Learning what a RusA family endonuclease wants from a nanobody, one substitution at a time

The target was a RusA family crossover junction endodeoxyribonuclease from Bacteroides sp., and the sequence shown may be only one domain of it.

Target sequence: MNEYNFKINPCPAPRMTQSDRWNKRPVVQRYFAFRDELKYLAYLNGCEGIPGTLDAIIFSIPMPKSWSNKKRAEMEGTAHTQTPDLDNLLKAFLDALCPQDSYIHCIGKLKKVWSKEGNIHLKICKNSNVTLH

Starting nanobody, the binder: QVQLAESGGGLVQPGGSLRLSCSASGGTSNIAVMGWYRQAPGKQRELVASIFLTGGGTTNYADSVKGRFTISRDNVEKRVYLEMNNLKPEDTAVYYCNAFKGNKLYWGQGTQVTVSS

Backbone model:
């Protein structure tokens, strides 16, 4: 299997402060919970590891509850251009699934979009036939 | 070390209902997910339902049980429930409670559910 959809709200990696060692802020607690939740979803889907080349990682950010149904229909799948930042979303994803990620050298597509429900789409490249070098 | 205790299994006729309960004890802080798996004789253990104990309580269901089974949680008591309605003979299995914490899965001893006329 080379394509996964993790039903989860994307979560950014927070900036850790010294006080978080003793009294973790809610944002930090959510981040650690997110890591465990994503690891569990990877287990459920038979996602055995992250290779050095990925075709796509797409973060689907749930739309605000305050939006009308008309606005939700218009915004579905469109670019998400607000916080959280894409790099922080990627960091939390890799922290969860790739603790030793120095071997990752290529991500073909990296996006965040508005969506009705939270999701992380992962597409793994089928290039495992390349040997040596 | 998380310890899990299941209850509520038994024998029921097709179309009947059962309610499974699972409680967690022993180091229950930071449990991220609890859920139910089942294993019929000669088959692989498969997910039935799971629920996040953090965030908004997202649930996951196997396609074979959607609309018939409902998972719910009690975050204070670290307990989950599985309401099983419209039971079918193919639901016959040992049902295992599980918990995910700290990148590790914990399992209960299992409770037998038998659906037979």
């Amino acid at each position: 299997m080379n394509e996964y959809n993790f039903k989860i709200n994307p979560c950014p990696a927070p900036r850790m402060t010294q006080s978080d060692r003793w009294n973790k802020r809610p944002v930090v607690q959510r981040y650690f919970a997110f890591r465990d939740e994503l690891k569990y979803l990877a287990y459920l889907n038979g996602c055995e590891g992250i290779p050095g080349t990925l075709d796509a990682i797409i973060f689907s950010i749930p739309m605000p509850k305050s939006w009308s149904n008309k606005k939700r229909a218009e915004m579905e799948g469109t670019a998400h251009t607000q916080t959280p930042d894409l790099d922080n979303l990627l960091k939390a994803f890799l922290d969860a699934l790739c603790p030793q990620d120095s071997y990752i050298h290529c991500i073909g597509k990296l996006k965040k979009v508005w969506s009705k429900e939270g999701n992380i789409h992962l597409k793994i490249c089928k290039n495992s036939n390349v040997t040596l070098h | 070390q998380v310890q899990l205790a299941e209850s509520g299994g038994g024998l029921v006729q097709p179309g009947g209902s059962l309610r499974l309960s699972c409680s967690a004890s022993g180091g229950t802080s930071n449990i991220a997910v609890m859920g139910w798996y089942r294993q019929a004789p000669g088959k692989q253990r498969e997910l039935v339902a799971s629920i996040f104990l953090t965030g908004g309580g997202t649930t996951n269901y196997a396609d074979s049980v959607k609309g018939r089974f409902t998972i719910s949680r009690d975050n204070v008591e670290k307990r989950v429930y599985l309401e099983m309605n419209n039971l079918k003979p193919e639901d016959t299995a040992v049902y295992y409670c599980n918990a995910f914490k700290g990148n590790k899965l914990y399992w209960g001893q299992g409770t037998q559910v038998t659906v037979s006329s």

Residues are numbered sequentially along each chain as shown, not by an antibody numbering scheme. Every structure and every change in binding described here was computed by a model rather than measured at the bench, so whether any of these designs really binds is unknown.

The first step started from that nanobody as the reference and made two substitutions together, p.Ala32Asn/p.Leu105Val. Ala32 sits in the first binding loop, CDR1, and Leu105 in the third, CDR3. The reference had no reliably predicted placement on the target, so we could not say what either residue touched. One substitution put a polar amide where there had been a small methyl group; the other trimmed an oily side chain. Bearing the p.Ala32Asn/p.Leu105Val substitutions, the binder was predicted to bind the target less strongly. The new model was no more certain about placement, so the contacts do not explain the result, and the two changes cannot be separated. The reference stayed as it was.

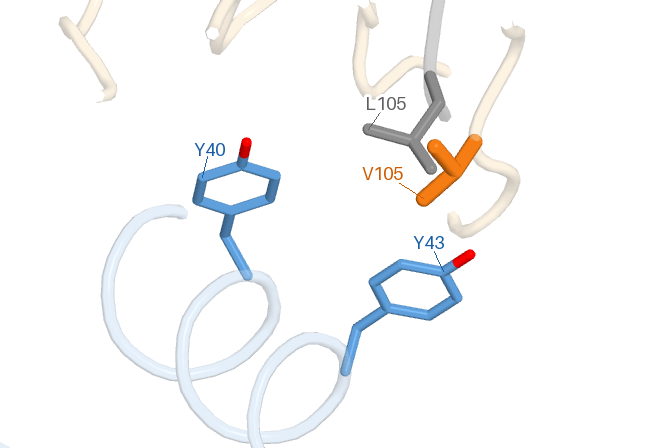
Close-up of p.Leu105Val, with the old side chain in gray, the new one in orange, and the target's Tyr40 and Tyr43 in blue. In every panel, a dashed line is a polar contact in that particular model; some don't hold up in repeat predictions, and the text doesn't count them.

The next step moved to the second binding loop, CDR2, with p.Phe52Arg. This exchanged a flat, oily aromatic ring for a long, positively charged side chain. Again, the old residue's contacts in the reference were not reliably known. In the model, p.Phe52Arg rendered the binder less sticky toward the target. No dependable contacts appeared for the arginine either, so any reason would be a guess. The substitution was dropped, and phenylalanine stayed at position 52.

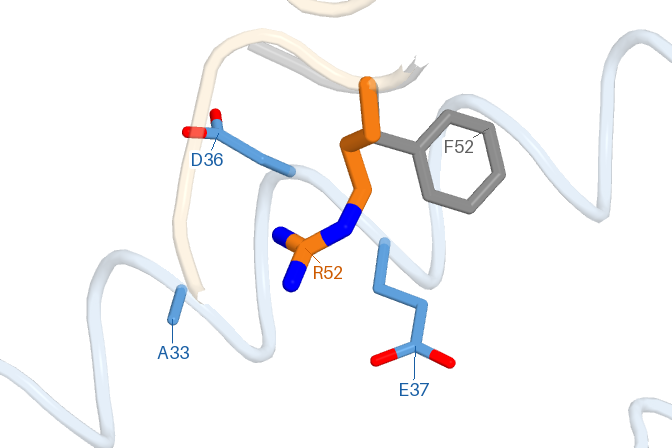
Close-up of p.Phe52Arg, with the old binder laid onto the new pose and the target's Ala33, Asp36 and Glu37 drawn.

We then had another pair, p.Asn30Lys/p.Phe100Ile. Asn30 is in CDR1, and lysine brought a positive charge there. Phe100 is in CDR3, and isoleucine kept it oily but removed the aromatic ring. Neither original residue had a contact we could trust. With p.Asn30Lys/p.Phe100Ile, the binder was predicted to hold the target less firmly. The placement remained uncertain, so the model did not show which change mattered, or why. Both were set aside.

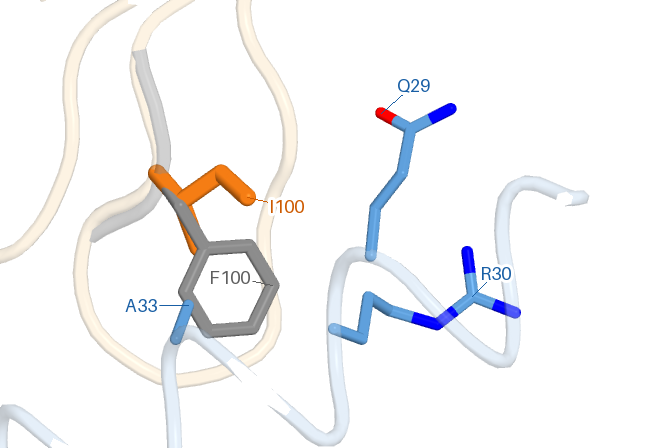
Close-up of p.Phe100Ile, with the old binder laid onto the new pose and the target's Gln29, Arg30 and Ala33 drawn.

Position 100 came up again, this time alone, as p.Phe100Trp. This kept an aromatic side chain but made it larger and added a ring nitrogen that can take part in hydrogen bonding. The reference phenylalanine still had no reliable contacts for comparison. There was reason to expect, from the prediction, that p.Phe100Trp would make binding to the target much stronger. Trp100 now had modelled contacts: its side chain hydrogen-bonded to the backbone of the target's Asp36 and lay against the target's Lys39, Tyr40 and Tyr43. A likely reason is that the broad aromatic surface suits the two tyrosines while the ring nitrogen satisfies a polar group. This design became the new reference.

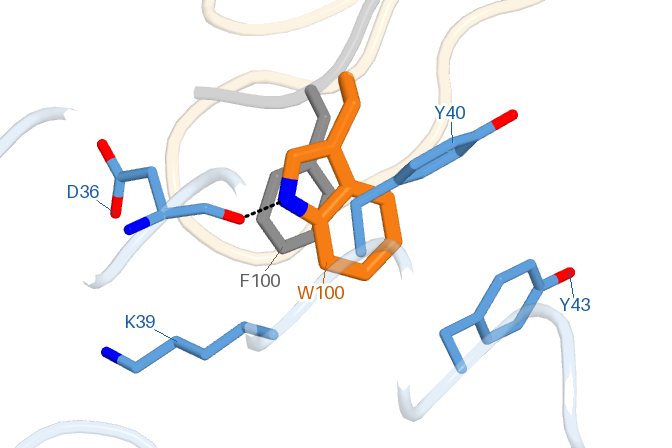
Close-up of p.Phe100Trp, with the target's Asp36, Lys39, Tyr40 and Tyr43 drawn.

With Trp100 in place, the following step was p.Gly55Tyr, in CDR2. Glycine has no side chain, and in the reference it made only slight contact with the target's Glu37. Tyrosine offered a large aromatic ring and a hydroxyl. The p.Gly55Tyr variant of the binder was predicted to engage the target less strongly than the running best did. The new tyrosine did find partners, resting on the target's Gln29, Arg30 and Ala33, and the binder's Tyr37 gained contact with the target's Leu44. However, the binder's Phe52 lost its contact with the target's Leu41. The added bulk may have cost more than its contacts returned. Gly55 was retained.

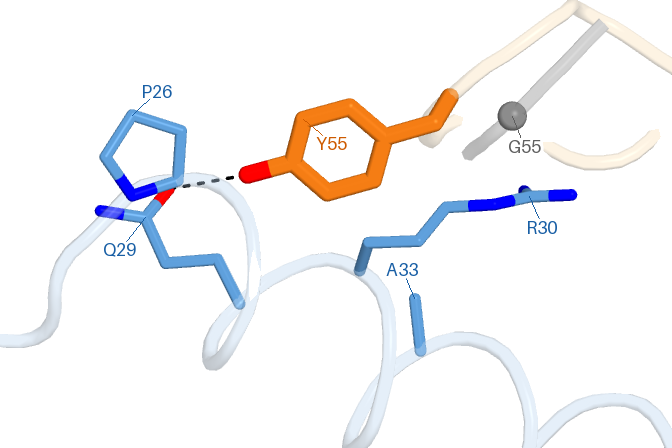
Close-up of p.Gly55Tyr, with the target's Pro26, Gln29, Arg30 and Ala33 drawn.

Next came p.Val33Ile/p.Asn103Gln. In the reference, Val33 of CDR1 rested against the target's Tyr40, while Asn103 of CDR3 just grazed the target's Lys39. Both substitutions were conservative on paper, each lengthening a side chain while keeping its general character. Bearing p.Val33Ile/p.Asn103Gln, the binder was predicted to bind the target far less strongly. The model no longer placed it reliably, so there were no trustworthy new contacts to read. Extra length may have been poorly tolerated at one site or both, but the pair does not tell us which. Neither was carried forward.

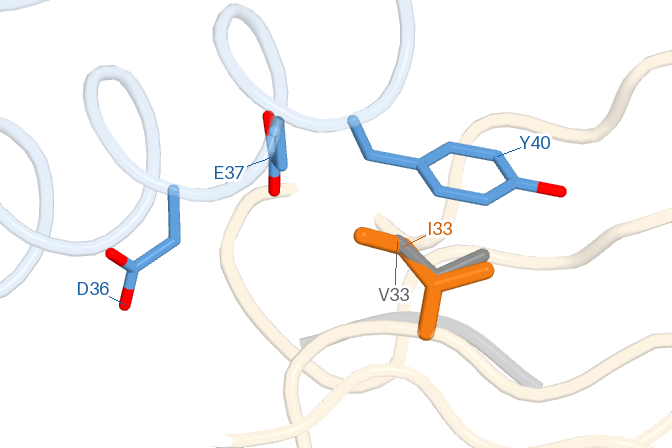
Close-up of p.Val33Ile, with the target's Asp36, Glu37 and Tyr40 drawn.

The next step changed two CDR2 positions, p.Ser50Asp/p.Phe52Tyr. Ser50 had been lying against the target's Tyr40. Phe52 had been covering the target's Ile8, Glu37 and Leu41. Aspartate brought a negative charge, and tyrosine added a hydroxyl to the ring. In the model, p.Ser50Asp/p.Phe52Tyr rendered the binder far less sticky toward the target. Asp50 did form a hydrogen bond to the target's Tyr40, but Tyr52 now touched Glu37 and Tyr40 and no longer Ile8 or Leu41. The binder's Leu47 also lost its contact with the target's Leu44. Lost oily contact probably outweighed the new hydrogen bond, although the two substitutions were not tested apart. The reference was unchanged.

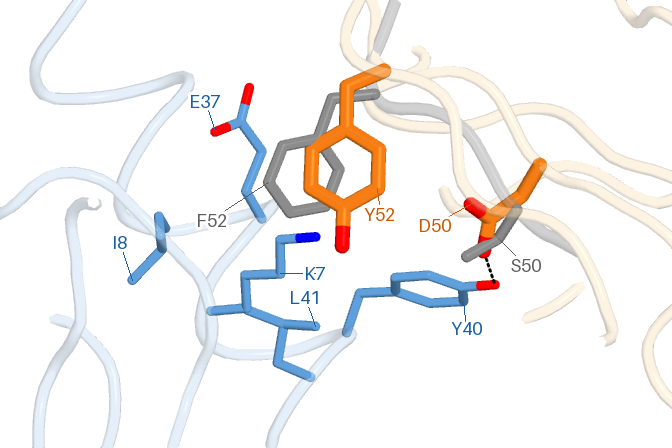
Close-up of p.Phe52Tyr/p.Ser50Asp, with the target's Lys7, Ile8, Glu37, Tyr40 and Leu41 drawn.

The same two positions were then changed differently, as p.Ser50Ala/p.Phe52Leu. The starting contacts were those just described: Ser50 against the target's Tyr40, and Phe52 against its Ile8, Glu37 and Leu41. This time a small polar residue became a small nonpolar one, and an aromatic side chain became a smaller, branched, oily one. With p.Ser50Ala/p.Phe52Leu, the binder was predicted to hold the target more firmly. Ala50 and Leu52 kept all the contacts of the residues they replaced. Around them, Val33 gained contact with the target's Glu37, the binder's Tyr37 hydrogen-bonded to the target's Tyr40, and the backbone of Thr54 hydrogen-bonded to Glu37. Nonpolar side chains seem to suit this patch, though credit belongs to the pair. Both substitutions entered the reference.

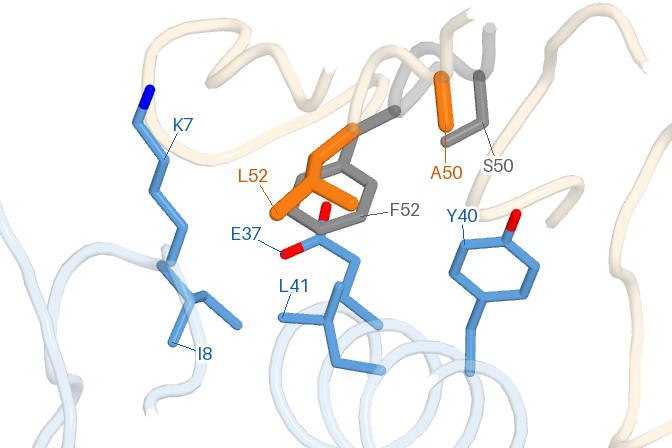
Close-up of p.Phe52Leu/p.Ser50Ala, with the target's Lys7, Ile8, Glu37, Tyr40 and Leu41 drawn.

Still in CDR2, the next step was p.Thr54Ser, which removed a methyl group and kept the hydroxyl. Thr54 had rested on the target's Ala33 and hydrogen-bonded to Glu37 through both its backbone and its side chain. There was reason to expect, again by computation, that p.Thr54Ser would make binding to the target stronger. Ser54 kept the backbone hydrogen bond to Glu37, but its side chain now hydrogen-bonded to the target's Arg30 and lay against it. The smaller side chain may have been freer to reach that arginine. Ser54 joined the reference.

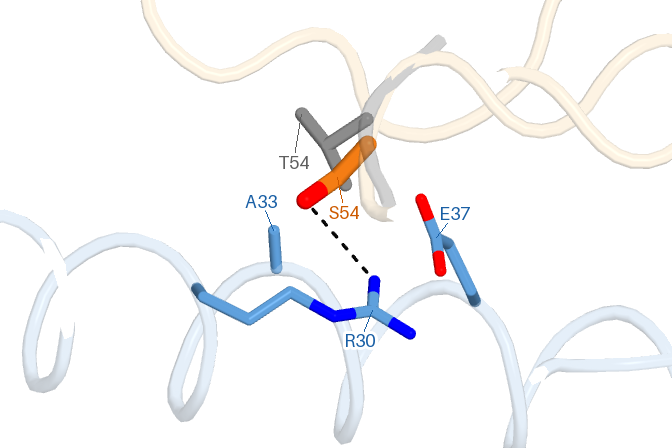
Close-up of p.Thr54Ser, with the target's Arg30, Ala33 and Glu37 drawn.

With those changes in place, p.Gly55Tyr was tried once more. Gly55 now had a clearer role: its backbone hydrogen-bonded to the target's Asn9. The p.Gly55Tyr variant of the binder was predicted to engage the target far less strongly than the running best did. The whole binder settled in a different pose, with Tyr55 against the target's Phe32. The large ring was probably hard to accommodate in the earlier arrangement, although a shifted pose makes contact-by-contact comparison unsafe. Glycine remained.

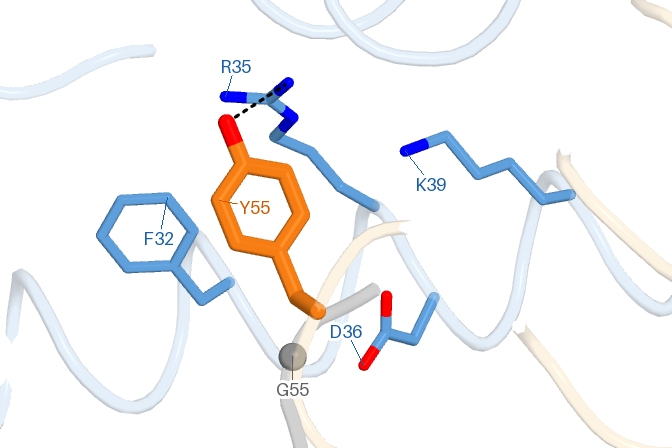
Close-up of p.Gly55Tyr, with the old binder laid onto the new pose and the target's Phe32, Arg35, Asp36 and Lys39 drawn.

At the far end of CDR2, we had p.Thr58Ser. Thr58 had been resting on the target's Lys7, and serine again meant losing one methyl group. Bearing the p.Thr58Ser substitution, the binder was predicted to bind the target with essentially unchanged strength. Ser58 made only faint contact with Lys7, Ile8 and Asn9. That small loss appears to matter little, which suggests an edge position with modest influence. With no gain to keep, the reference retained threonine.

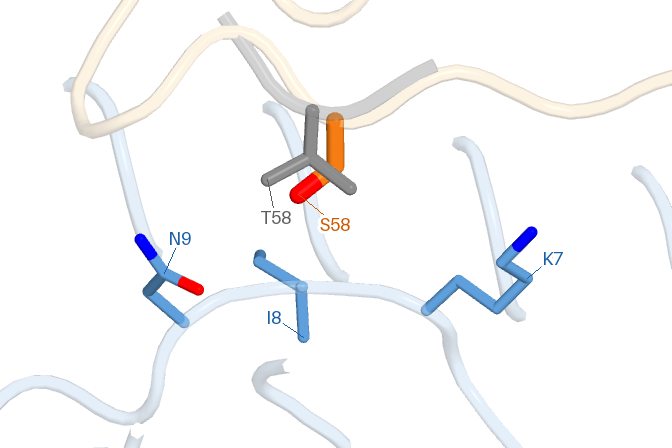
Close-up of p.Thr58Ser, with the target's Lys7, Ile8 and Asn9 drawn.

Position 33 in CDR1 was then changed alone, by p.Val33Gly. Val33 had been lying against the target's Glu37 and Tyr40, and glycine removed its side chain altogether. In the model, p.Val33Gly rendered the binder far less sticky toward the target. Gly33 scarcely met Tyr40. Some contacts were gained nearby, including a hydrogen bond from the binder's Asn98 to Tyr40, but the one between the binder's Tyr37 and the target's Tyr40 was lost, as was Leu53's backbone hydrogen bond to Glu37. The likeliest reason is the loss of valine's oily bulk. Val33 stayed.

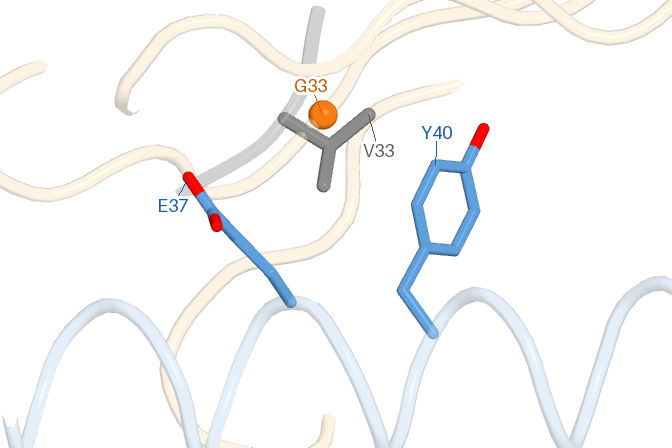
Close-up of p.Val33Gly, with the target's Glu37 and Tyr40 drawn.

The next step returned to CDR3 with p.Gly102Ser/p.Asn103Thr. In the reference, the backbones of both Gly102 and Asn103 hydrogen-bonded to the target's Asp36. With p.Gly102Ser/p.Asn103Thr, the binder was predicted to hold the target far less firmly. It moved to another pose, where Ser102 lightly touched the target's Leu97 and Pro99, while Thr103 met Cys98 and Tyr103 and formed a backbone-to-backbone hydrogen bond with Gly49. The Asp36 hydrogen bonds were gone, but the contacts do not show which substitution caused the move. Neither was adopted.

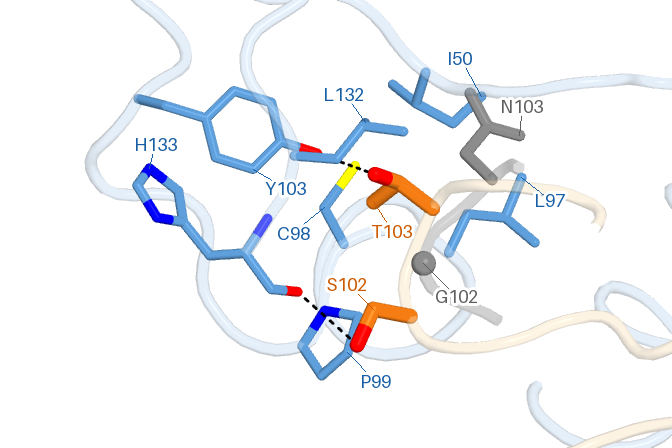
Close-up of p.Asn103Thr/p.Gly102Ser, with the old binder laid onto the new pose and the target's Ile50, Leu97, Cys98, Pro99, Tyr103, Leu132 and His133 drawn.

Then came p.Gly55Phe, placing an aromatic ring without a hydroxyl where Gly55's backbone had been hydrogen-bonding to the target's Asn9. There was reason to expect, from the modelling, that p.Gly55Phe would make binding to the target weaker. Phe55 lay against Asn9 and Arg30, but Ser54 lost both its contacts with Arg30 and turned to hydrogen-bond with Glu37. Trp100 also lost a hydrogen bond to Asp36. The new ring may have crowded Ser54 away from the arginine. Gly55 was kept.

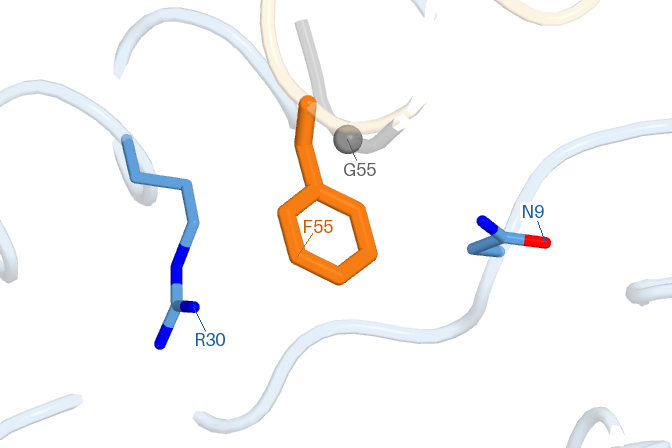
Close-up of p.Gly55Phe, with the target's Asn9 and Arg30 drawn.

Another step tested p.Gly102Arg by itself. Gly102 had been giving its backbone hydrogen bond to the target's Asp36, and arginine added a long, positively charged side chain. The p.Gly102Arg variant of the binder was predicted to engage the target about as strongly as the running best did. The backbone hydrogen bond to Asp36 survived, while Leu53 lost its own to Glu37. Despite the acidic neighbor, the added charge brought no listed contact of its own. The reference kept glycine.

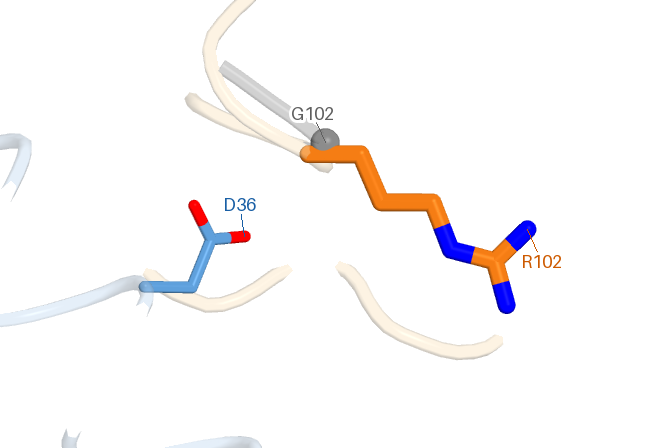
Close-up of p.Gly102Arg, with the target's Asp36 drawn.

That was the last step. The best design overall was therefore the reference set by p.Thr54Ser, carrying p.Ser50Ala/p.Phe52Leu/p.Thr54Ser/p.Phe100Trp relative to the start. It was predicted to bind far more strongly than the starting nanobody, with a confidently modelled interface.

Best design: QVQLAESGGGLVQPGGSLRLSCSASGGTSNIAVMGWYRQAPGKQRELVAAILLSGGGTTNYADSVKGRFTISRDNVEKRVYLEMNNLKPEDTAVYYCNAWKGNKLYWGQGTQVTVSS

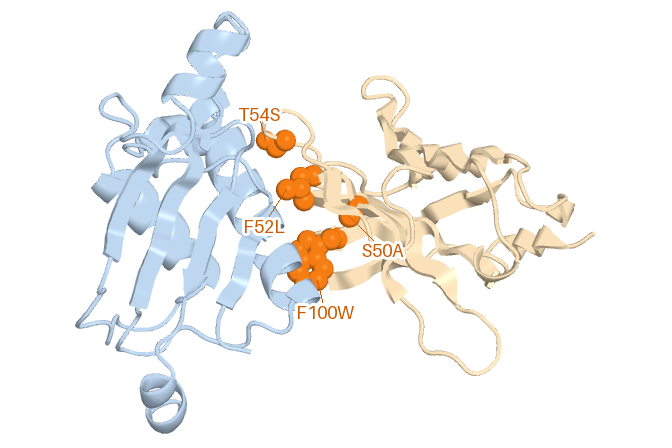
The whole final complex, with the target in pale blue, the binder in pale orange, and the side chains that differ from the start as orange spheres.

So what does this target want from a binder? The predictions favor a nanobody that covers the helical surface around the target's Tyr40, with Asp36 and Glu37 beside it and Ile8 and Asn9 at the edge. Position 100 carried the largest predicted gain and favors tryptophan, which combines aromatic breadth with a hydrogen bond. Position 33 favors valine: removing its side chain was costly, and lengthening it was too, although that test included a change at 103. Positions 50 and 52 favor small and medium nonpolar side chains, alanine and leucine, with the caution that they were improved as a pair. Position 54 favors a small hydroxyl side chain, serine, that can reach Arg30.

Position 55 favors glycine, since aromatic rings there were predicted to weaken binding every time. Position 102 tolerated arginine, so its backbone contact with Asp36 seems to matter more than the absence of a side chain. Position 103 is best left as asparagine for now, because both changes there came with a partner. Position 58 accepts threonine or serine. What the predictions advise against is bulk at 55, loss of valine at 33, and the charged and hydroxylated pair, aspartate with tyrosine, at 50 and 52. A new hydrogen bond or a new contact did not guarantee a better predicted binder; what it displaced mattered as well.